# Editing a nanobody against a Bacillales protein

The target is a group-specific protein from Bacillales, possibly a single domain of it. The site lies mainly on two helical stretches, one mixing hydrophobic and polar side chains and the other rich in charges. The binder is a nanobody, numbered sequentially along its chain rather than by an antibody scheme.

Target sequence: MKFYIGSSFSNISQVRELAAFLKEQGFRQTYDWTSNSRAEDAEELRSIGEAEFAAVKEADFVVILLPAGKGSHIELGFALGFGKRVYLYAGEDLTDNPAEASTFYFLPQVIHLIGTFEELKKELIKRECRKESR

Starting nanobody: QVQLVESGGGSAQPGGSLRLSCAVSGSTDDVIFYGWFRQAPGKQRELVARILDDSGATNYADSVKGRFTISRDNGWNTVYLQSNSLKPEDSAVYYCNVLREDPRTGKLPNYWGQGTQVTVSS

The predicted pose of the binder on its target:
């Protein structure tokens, strides 16, 4: 089972922690963007964009850790368009600040994981293990 | 603390069977799942099978589906892996694994046994 994690550069430690946890549980990460250096030209930007697009397409599920950046919101759109299972994590209820929430967060295929980061890990692994019956 | 003791490893011919056992003791109240992983030389440890504590739902690696069966005896705190139709590529050290929630911190530690060798002749 393969995963992609989208977030922001302010959440790199959480992204790495979740990725390490899932890998320890036998999942495979499709792309680790936290290891990228800053792109210096358009060719580097295109190369990174192609890798991230392919990685979302290859994933079986996508996890978005809020707050997320503009790139991860575009990746949310890719995941929705590809029909992927999408998990959206927040430390507090998404409706507590509706002016900052995207309408796309509330599509039926988007699973909301609200609570502590440890609760996210637990709920995510249990849901994906139940889904993996093939 | 959780303690895990594997048994049942050994040698088999291609097409043969082995039954692995893992005795689980200690703090088992907050177990999320029980599992088996394996590691061949020069490879990373990989999932073989797991069973969720709360539902009994099972999860298998594609490479073992239909050949291996994970099961559990709740009254004895033992996890089994019935490994049928063995192939040379199944040769590895097999590790019993428990993922639990630490109720004090909410962390999700993994616990591992010492491992048991499975060798399938080519």
């Amino acid at each position: 089972m393969k995963f992609y994690i989208g977030s922001s550069f302010s959440n790199i430690s959480q992204v790495r922690e979740l990725a390490a946890f899932l890998k320890e549980q036998g999942f495979r990460q499709t792309y680790d963007w936290t290891s990228n250096s800053r792109a210096e030209d358009a060719e580097e930007l295109r190369s990174i964009g192609e890798a991230e697009f392919a990685a979302v397409k290859e994933a079986d599920f996508v996890v978005i850790l809020l707050p997320a950046g503009k790139g991860s919101h575009i990746e949310l759109g890719f995941a929705l368009g590809f029909g992927k299972r999408v998990y959206l994590y927040a430390g507090e209820d998404l409706t507590d600040n509706p002016a900052e929430a995207s309408t796309f967060y509330f599509l039926p295929q988007v699973i909301h994981l609200i609570g502590t980061f440890e609760e996210l890990k637990k709920e995510l692994i249990k849901r994906e293990c139940r889904k993996e019956s093939r | 603390q959780v303690q895990l003791v594997e048994s049942g490893g050994g040698s088999a011919q291609p097409g043969g069977s082995l039954r692995l056992s893992c005795a689980v003791s200690g703090s088992t109240d907050d177990v999320i799942f029980y599992g088996w992983f394996r590691q061949a030389p020069g490879k990373q440890r990989e999932l073989v099978a797991r069973i969720l504590d709360d539902s009994g739902a099972t999860n298998y690696a594609d490479s073992v589906k239909g050949r291996f069966t994970i099961s559990r005896d709740n009254g004895w705190n033992t996890v089994y892996l019935q490994s049928n139709s063995l192939k040379p590529e199944d040769s590895a050290v097999y590790y019993c694994n428990v993922l639990r929630e630490d109720p004090r911190t909410g962390k999700l530690p993994n616990y591992w046994g010492q491992g048991t060798q499975v060798t399938v002749s080519s």

On the target, one stretch presents Phe21, Glu24 and Gln25, followed by loop residues Gly26 and Phe27; the other runs from Glu118 to Ser133. All structures and outcomes here are model predictions, and experiments might show otherwise. Each trial edits the working design, the best so far, and is compared with it.

## Trial 1: F33E and R50D

In CDR1, Phe33 rests against the target's Ile125. In CDR2, Arg50 lies against the target's Gln25 and Cys129 and hydrogen-bonds to the Gln25 backbone.

Together, F33E and R50D make for a much worse predicted binder. No reliable bound structure emerges. Aspartate cannot replace arginine as a donor to the backbone, and glutamate puts charge beside a hydrocarbon, so either could be responsible. The starting nanobody remains the working design.

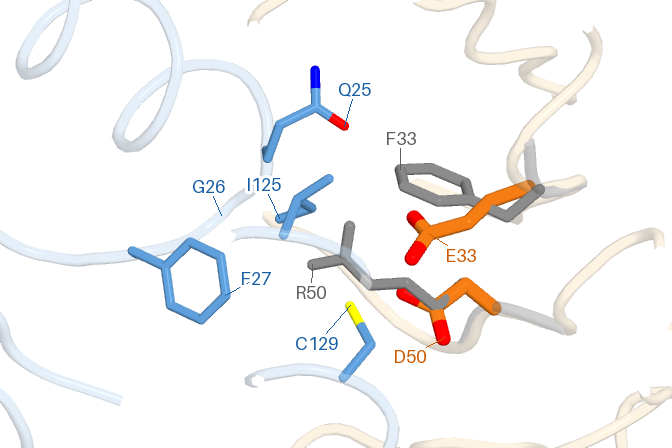
R50D and F33E overlaid on the earlier pose near Gln25, Ile125 and Cys129, with old side chains gray, new ones orange and target residues blue. Here and below, any dashes link polar atoms that lie close in one sampled model; the text counts only contacts that most of the models share.

## Trial 2: L52M, D54T and G106P

In CDR2, Leu52 nestles against the target's Lys126, Cys129 and Arg130, while Asp54 forms salt bridges with Lys126 and Arg130. Gly106, in CDR3, grazes the target's Glu118.

With these edits, modelled binding drops sharply. The variant cannot be placed with confidence. Threonine removes the charge that complements the basic pair, and proline may distort CDR3. The edits are discarded.

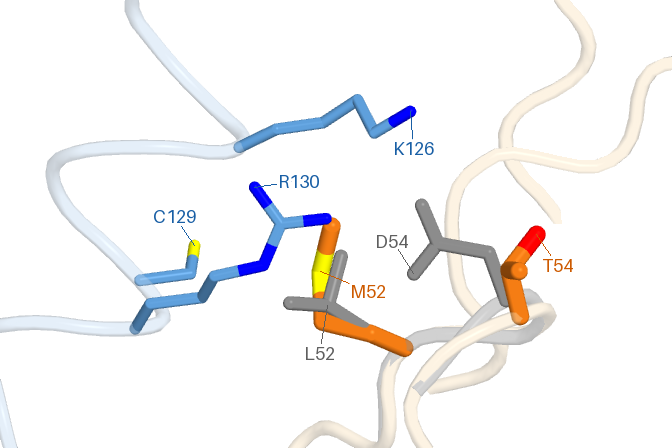
D54T and L52M overlaid on the earlier pose, beside the target's Lys126, Cys129 and Arg130.

## Trial 3: E101D and G106D

Both edits fall in CDR3, where Glu101 lies along the target's Lys122 in a salt bridge and Gly106 skims its Glu118.

Predicted affinity goes down. Asp101 keeps the salt bridge, but the binder's Lys107 loses its hold on Glu118. Asp106, close to that acidic residue, may unsettle the loop. Neither edit is kept.

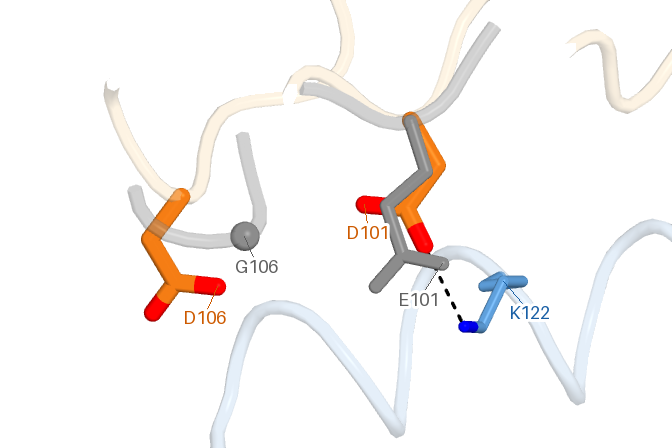
E101D and G106D, with the target's Lys122.

## Trial 4: L99I, G106Q and L108D

In CDR3, Leu99 contacts the target's Phe21 and Gln25, Gly106 sits lightly by Glu118, and Leu108 fits against Phe21, Lys121 and Lys122.

These edits make for a far weaker binder in the model. Its position on the target is uncertain. Although lysines are nearby, Asp108 probably cannot replace leucine's hydrophobic contact with the ring and the lysine stems. The working design stands.

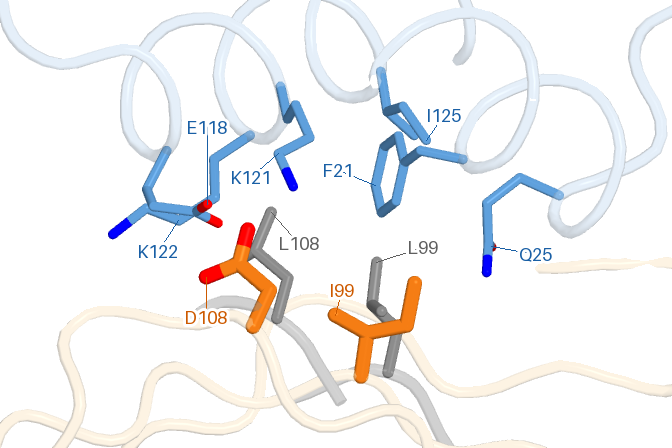
L108D and L99I among the target's Phe21, Gln25, Lys121 and Lys122.

## Trial 5: T58R and N110D

Thr58, in CDR2, brushes the target's Cys129 and Glu132. Asn110, in CDR3, leans on the target's Glu24 and hydrogen-bonds to it and to Gln25.

Binding drops, according to the model. Arg58 only skirts the target's Ser133. Asp110 loses the hydrogen bonds and brings negative charge close to Glu24, making repulsion a likely cause. Both edits are set aside.

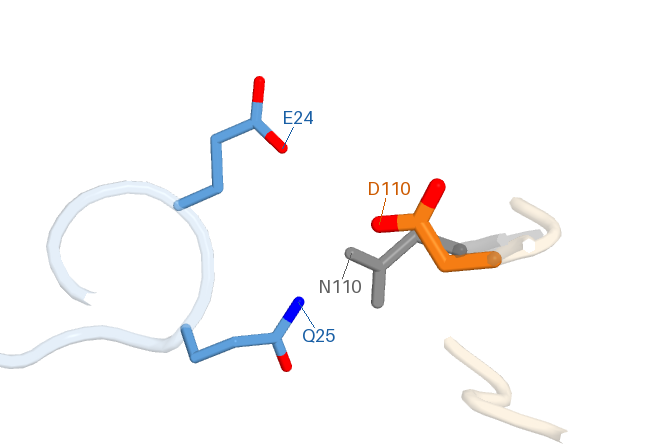
N110D beside the target's Glu24 and Gln25.

## Trial 6: I32W, F33K and G106K

In CDR1, Ile32 lies against the target's Lys122 and Lys126, and Phe33 against Ile125. Gly106 is just within reach of the target's Glu118.

Predicted affinity falls steeply. No dependable complex is found. Tryptophan may crowd the helix, while Lys33 adds positive charge opposite a lysine-rich surface. Nothing is carried forward.

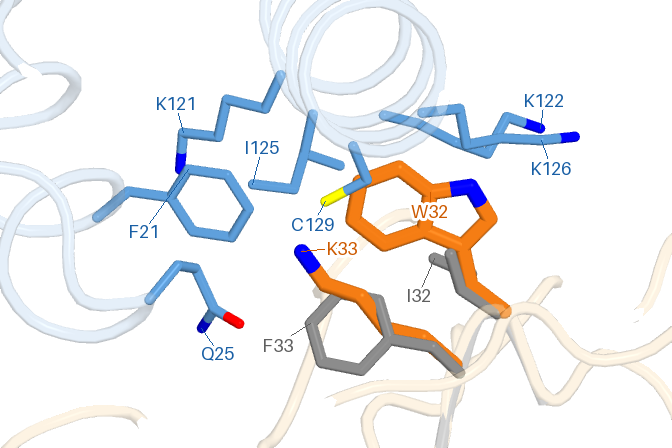
I32W and F33K overlaid on the earlier pose, near the target's Lys122, Ile125 and Lys126.

## Trial 7: I32V, R50S and K107R

Ile32 touches the target's Lys122 and Lys126, Arg50 binds the Gln25 backbone and contacts Cys129, and Lys107 of CDR3 pairs with Glu118.

The combination makes for a worse predicted binder. Arg107 adds a salt bridge to the target's Glu17 but approaches the like-charged Lys121. Val32 no longer reaches Lys126, Ser50 loses the backbone hydrogen bond, and Asp54 releases Arg130. These losses apparently outweigh the gains, which include Leu99 reaching the target's Ile125. The edits are dropped.

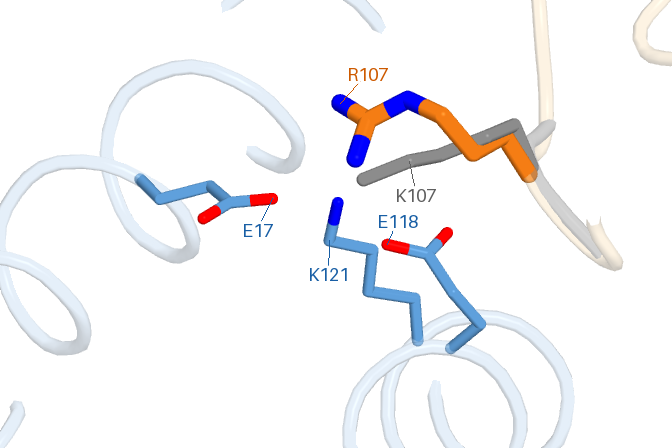
K107R with the target's Glu17, Glu118 and Lys121.

## Trial 8: D54M, N59S and L108P

Asp54 pairs with the target's Lys126 and Arg130, Asn59 of CDR2 rests against its Glu132, and Leu108 covers Phe21 and the adjacent lysines.

Modelled binding drops by a large margin. The model settles on no trustworthy arrangement. Methionine cannot form salt bridges, and proline shortens the side chain while constraining the backbone, so both sides of the interface may suffer. The working design is unchanged.

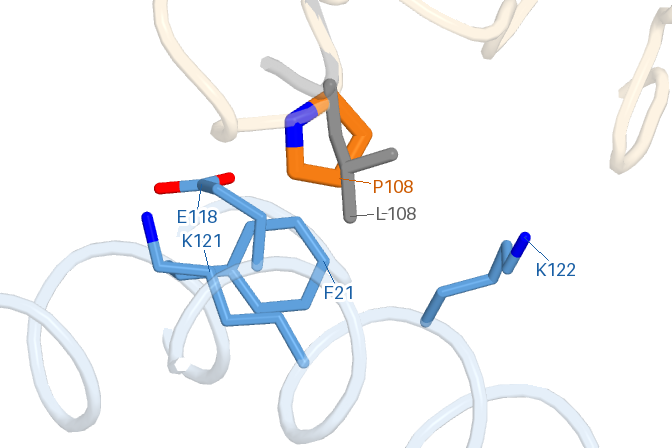
L108P overlaid on the earlier pose, by the target's Phe21, Glu118, Lys121 and Lys122.

## Trial 9: F33N, D54Y and N110R

Phe33 meets the target's Ile125, Asp54 bridges to Lys126 and Arg130, and Asn110 hydrogen-bonds to Glu24 and Gln25.

Predicted affinity goes far down. The binding geometry is unresolved. Arg110 could in principle pair with Glu24 but may be too long, and Tyr54 again removes the acidic charge. The causes cannot be separated, and the edits are discarded.

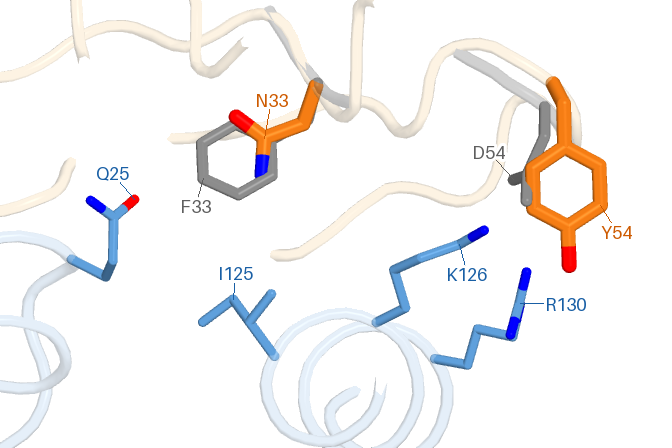
D54Y and F33N overlaid on the earlier pose, near the target's Gln25, Ile125, Lys126 and Arg130.

## Trial 10: I32S, L52V and N59R

Ile32 and Leu52 both contact the target's Lys126, with Leu52 extending to Cys129 and Arg130. Asn59 lies against the target's Glu132.

This set is predicted to make a much poorer binder. No convincing complex results. Serine and valine both offer less hydrocarbon to the helix, and Arg59 may not fit near its end. None is retained.

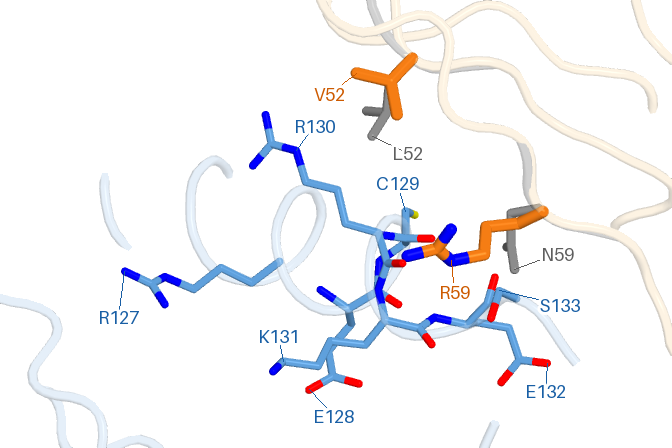
N59R and L52V overlaid on the earlier pose, along the target's Arg127 to Ser133.

## Trial 11: T58D and L108F

Thr58 makes glancing contact with the target's Cys129 and Glu132, while Leu108 sits against Phe21, Lys121 and Lys122.

Computed binding drops. Asp58 gains a hydrogen bond to the target's Ser133 involving the backbone, and Phe108 keeps leucine's partners while adding Glu118. However, the binder's Glu101 and Lys107 lose close packing with Lys122 and Glu118, respectively, so the larger ring may displace its neighbours. The working design stands.

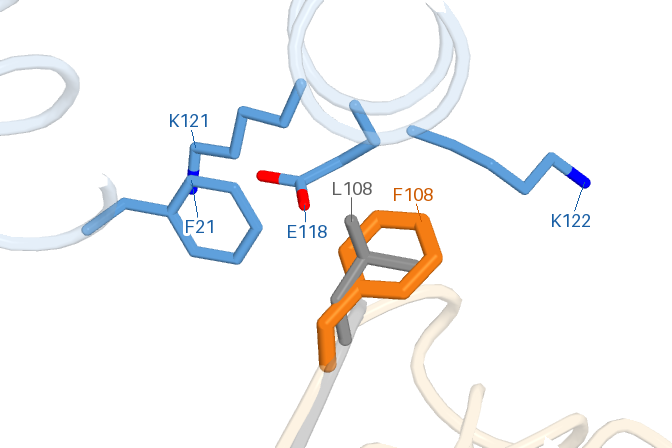
L108F against the target's Phe21, Glu118, Lys121 and Lys122.

## Trial 12: F33T and A57V

Phe33 rests on the target's Ile125, and Ala57, in CDR2, grazes its Arg130.

Predicted affinity goes up. Thr33 only brushes Gln25 and Ile125, and Val57 lightly meets Cys129, Arg130 and Ser133. The binder's Leu52 loses Arg130, but its Leu99 now reaches Ile125 and its Asn59 hydrogen-bonds to the Cys129 backbone. Replacing the ring with a small, uncharged side chain may let the nanobody seat better, though Val57 could also contribute. This variant becomes the working design.

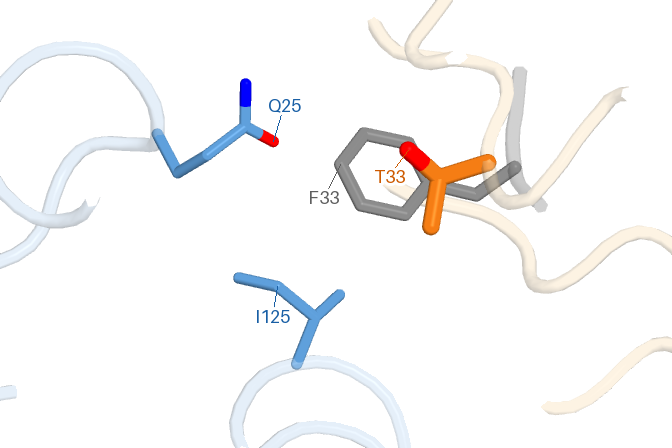
F33T near the target's Gln25 and Ile125.

## Trial 13: D54W, L99Q and L108N

Asp54 pairs with the target's Lys126 and Arg130. Leu99 contacts Phe21, Gln25 and Ile125, while Leu108 contacts Phe21, Lys121 and Lys122 and has a backbone hydrogen bond with Glu118.

These edits make for a far worse predicted binder. It has no well-defined placement. Polar amides probably cover Phe21 poorly, and tryptophan cannot supply the salt bridges. The trial 12 design is kept.

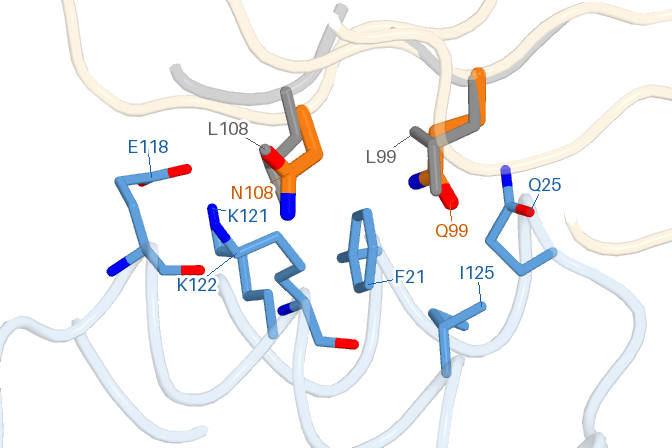
L108N and L99Q overlaid on the earlier pose, around the target's Phe21, Gln25, Lys122 and Ile125.

## Trial 14: V31I, D54E and K107I

Val31, in CDR1, has no lasting target contact. Asp54 bridges to the target's Lys126 and Arg130, and Lys107 to its Glu118.

Binding weakens in the model. Ile31 stays clear of the target, Glu54 pairs only with Lys126, and Ile107 touches Glu118 without a salt bridge. The binder's Leu52 also loses Cys129. The combined losses plausibly explain the decline, and the edits are not adopted.

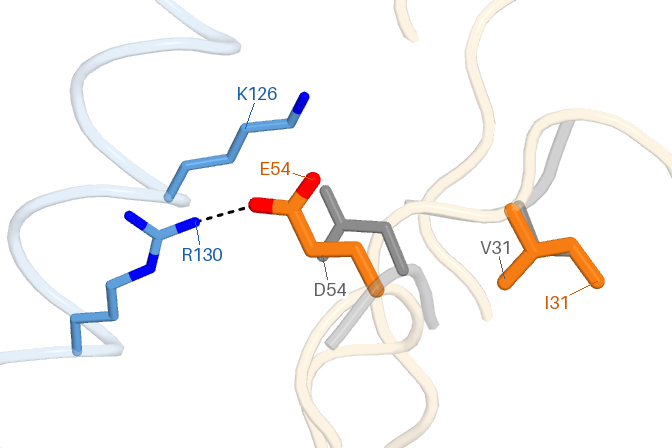
D54E and V31I, with the target's Lys126 and Arg130.

## Trial 15: V31I, S55D and T58K

Val31 makes no consistent target contact. In CDR2, Ser55 skims the target's Arg130 and Thr58 its Ser133.

Predicted affinity stays about the same. Ile31 and Lys58 remain peripheral. Asp55 forms a salt bridge with Arg130, which the binder's Leu52 and Val57 now also contact. These additions bring no clear benefit, and the contacts do not explain why. The working design stays.

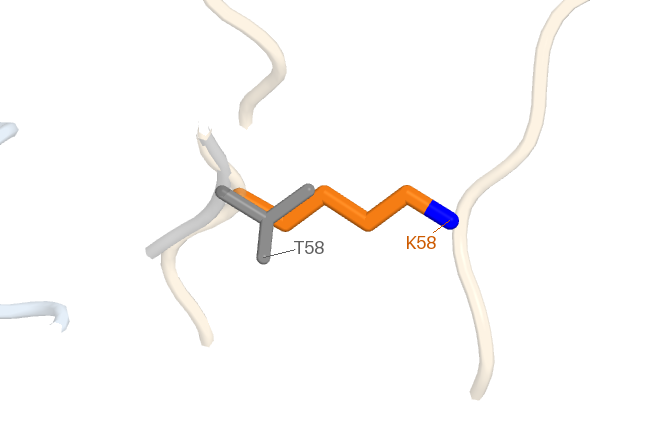
T58K, with no target residue close enough to be drawn.

## Trial 16: I32P, N59Q and N110F

Ile32 touches the target's Lys122, Asn59 lies against Cys129 and binds its backbone, and Asn110 hydrogen-bonds to Glu24 and Gln25.

The three make for a much weaker predicted binder. The modelled complex is unreliable. Phenylalanine's side chain cannot make those hydrogen bonds, glutamine may overreach, and proline may reshape CDR1. All are discarded.

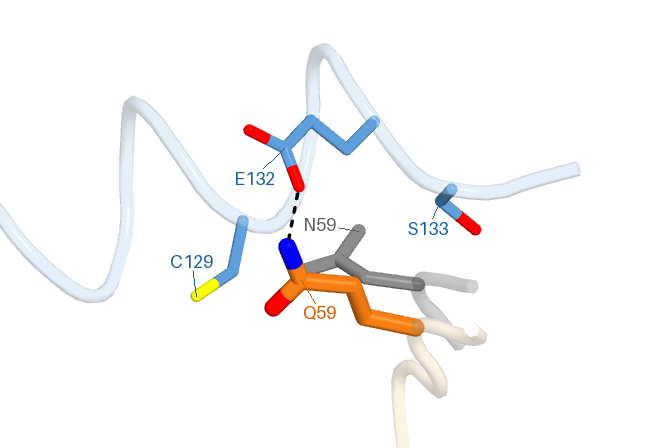
N59Q near the target's Cys129, Glu132 and Ser133.

## Trial 17: D54E, P109T and N110T

Asp54 pairs with the target's Lys126 and Arg130. In CDR3, Pro109 has no persistent target contact, and Asn110 hydrogen-bonds to the target's Glu24 and Gln25.

Modelled binding rises. Glu54 holds both salt bridges this time, Thr110 preserves the hydrogen bonds, and Thr109 stays off the target. The binder's Lys107 loses Glu118, so that pairing seems dispensable. The contacts do not account for the gain, although removing proline may let CDR3 settle differently. This variant becomes the working design.

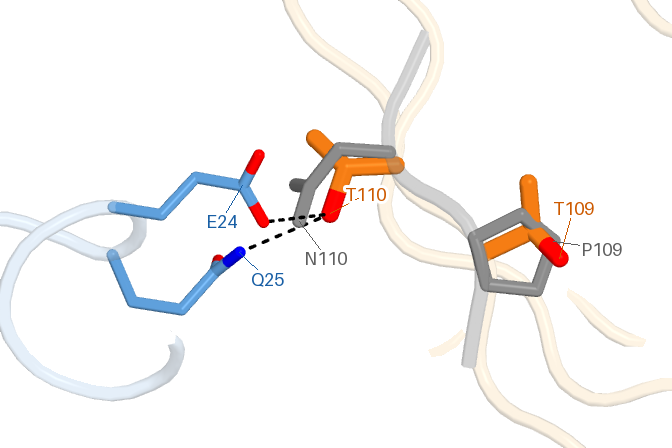
N110T and P109T, with the target's Glu24 and Gln25.

## The final design

The best design overall comes from trial 17 and carries F33T, D54E, A57V, P109T and N110T. It has a confidently modelled interface and is predicted to bind better than the starting nanobody.

Final nanobody: QVQLVESGGGSAQPGGSLRLSCAVSGSTDDVITYGWFRQAPGKQRELVARILDESGVTNYADSVKGRFTISRDNGWNTVYLQSNSLKPEDSAVYYCNVLREDPRTGKLTTYWGQGTQVTVSS

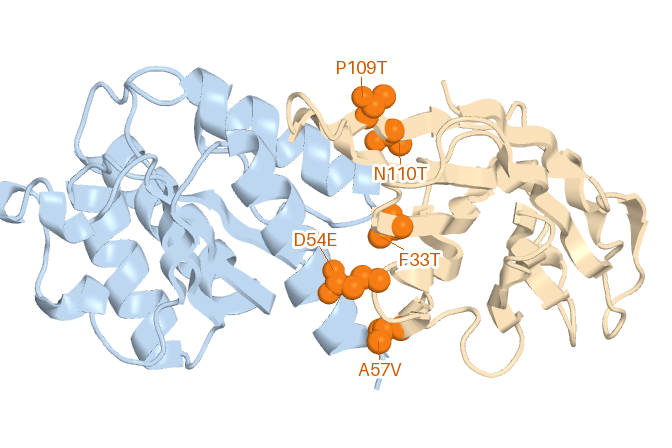
The final complex, with the target pale blue, the binder pale orange and side chains that differ from the start as orange spheres.

## What the target wants from a binder

Because every trial combines edits, preferences at single positions remain inferences. The predictions favor leucines at binder positions 99 and 108, covering the target's Phe21, Ile125 and nearby lysine stems, with Ile32 and Leu52 along the same lysine-rich helix. They favor acidic side chains at 54, facing the target's Lys126 and Arg130, and at 101, facing Lys122.

Hydrogen bonds complete the interface: the binder's Arg50 to the Gln25 backbone, its Asn59 to the Cys129 backbone, and a small neutral polar residue at 110 to Glu24 and Gln25. Threonine at 33 and valine at 57 are favored as a pair.

The predictions disfavor charge at 33, removing the acid at 54, shortening Arg50, polar residues or proline in place of the CDR3 leucines, and acidic or bulky residues at 110. Extra salt bridges at the rim do not by themselves promise stronger predicted binding.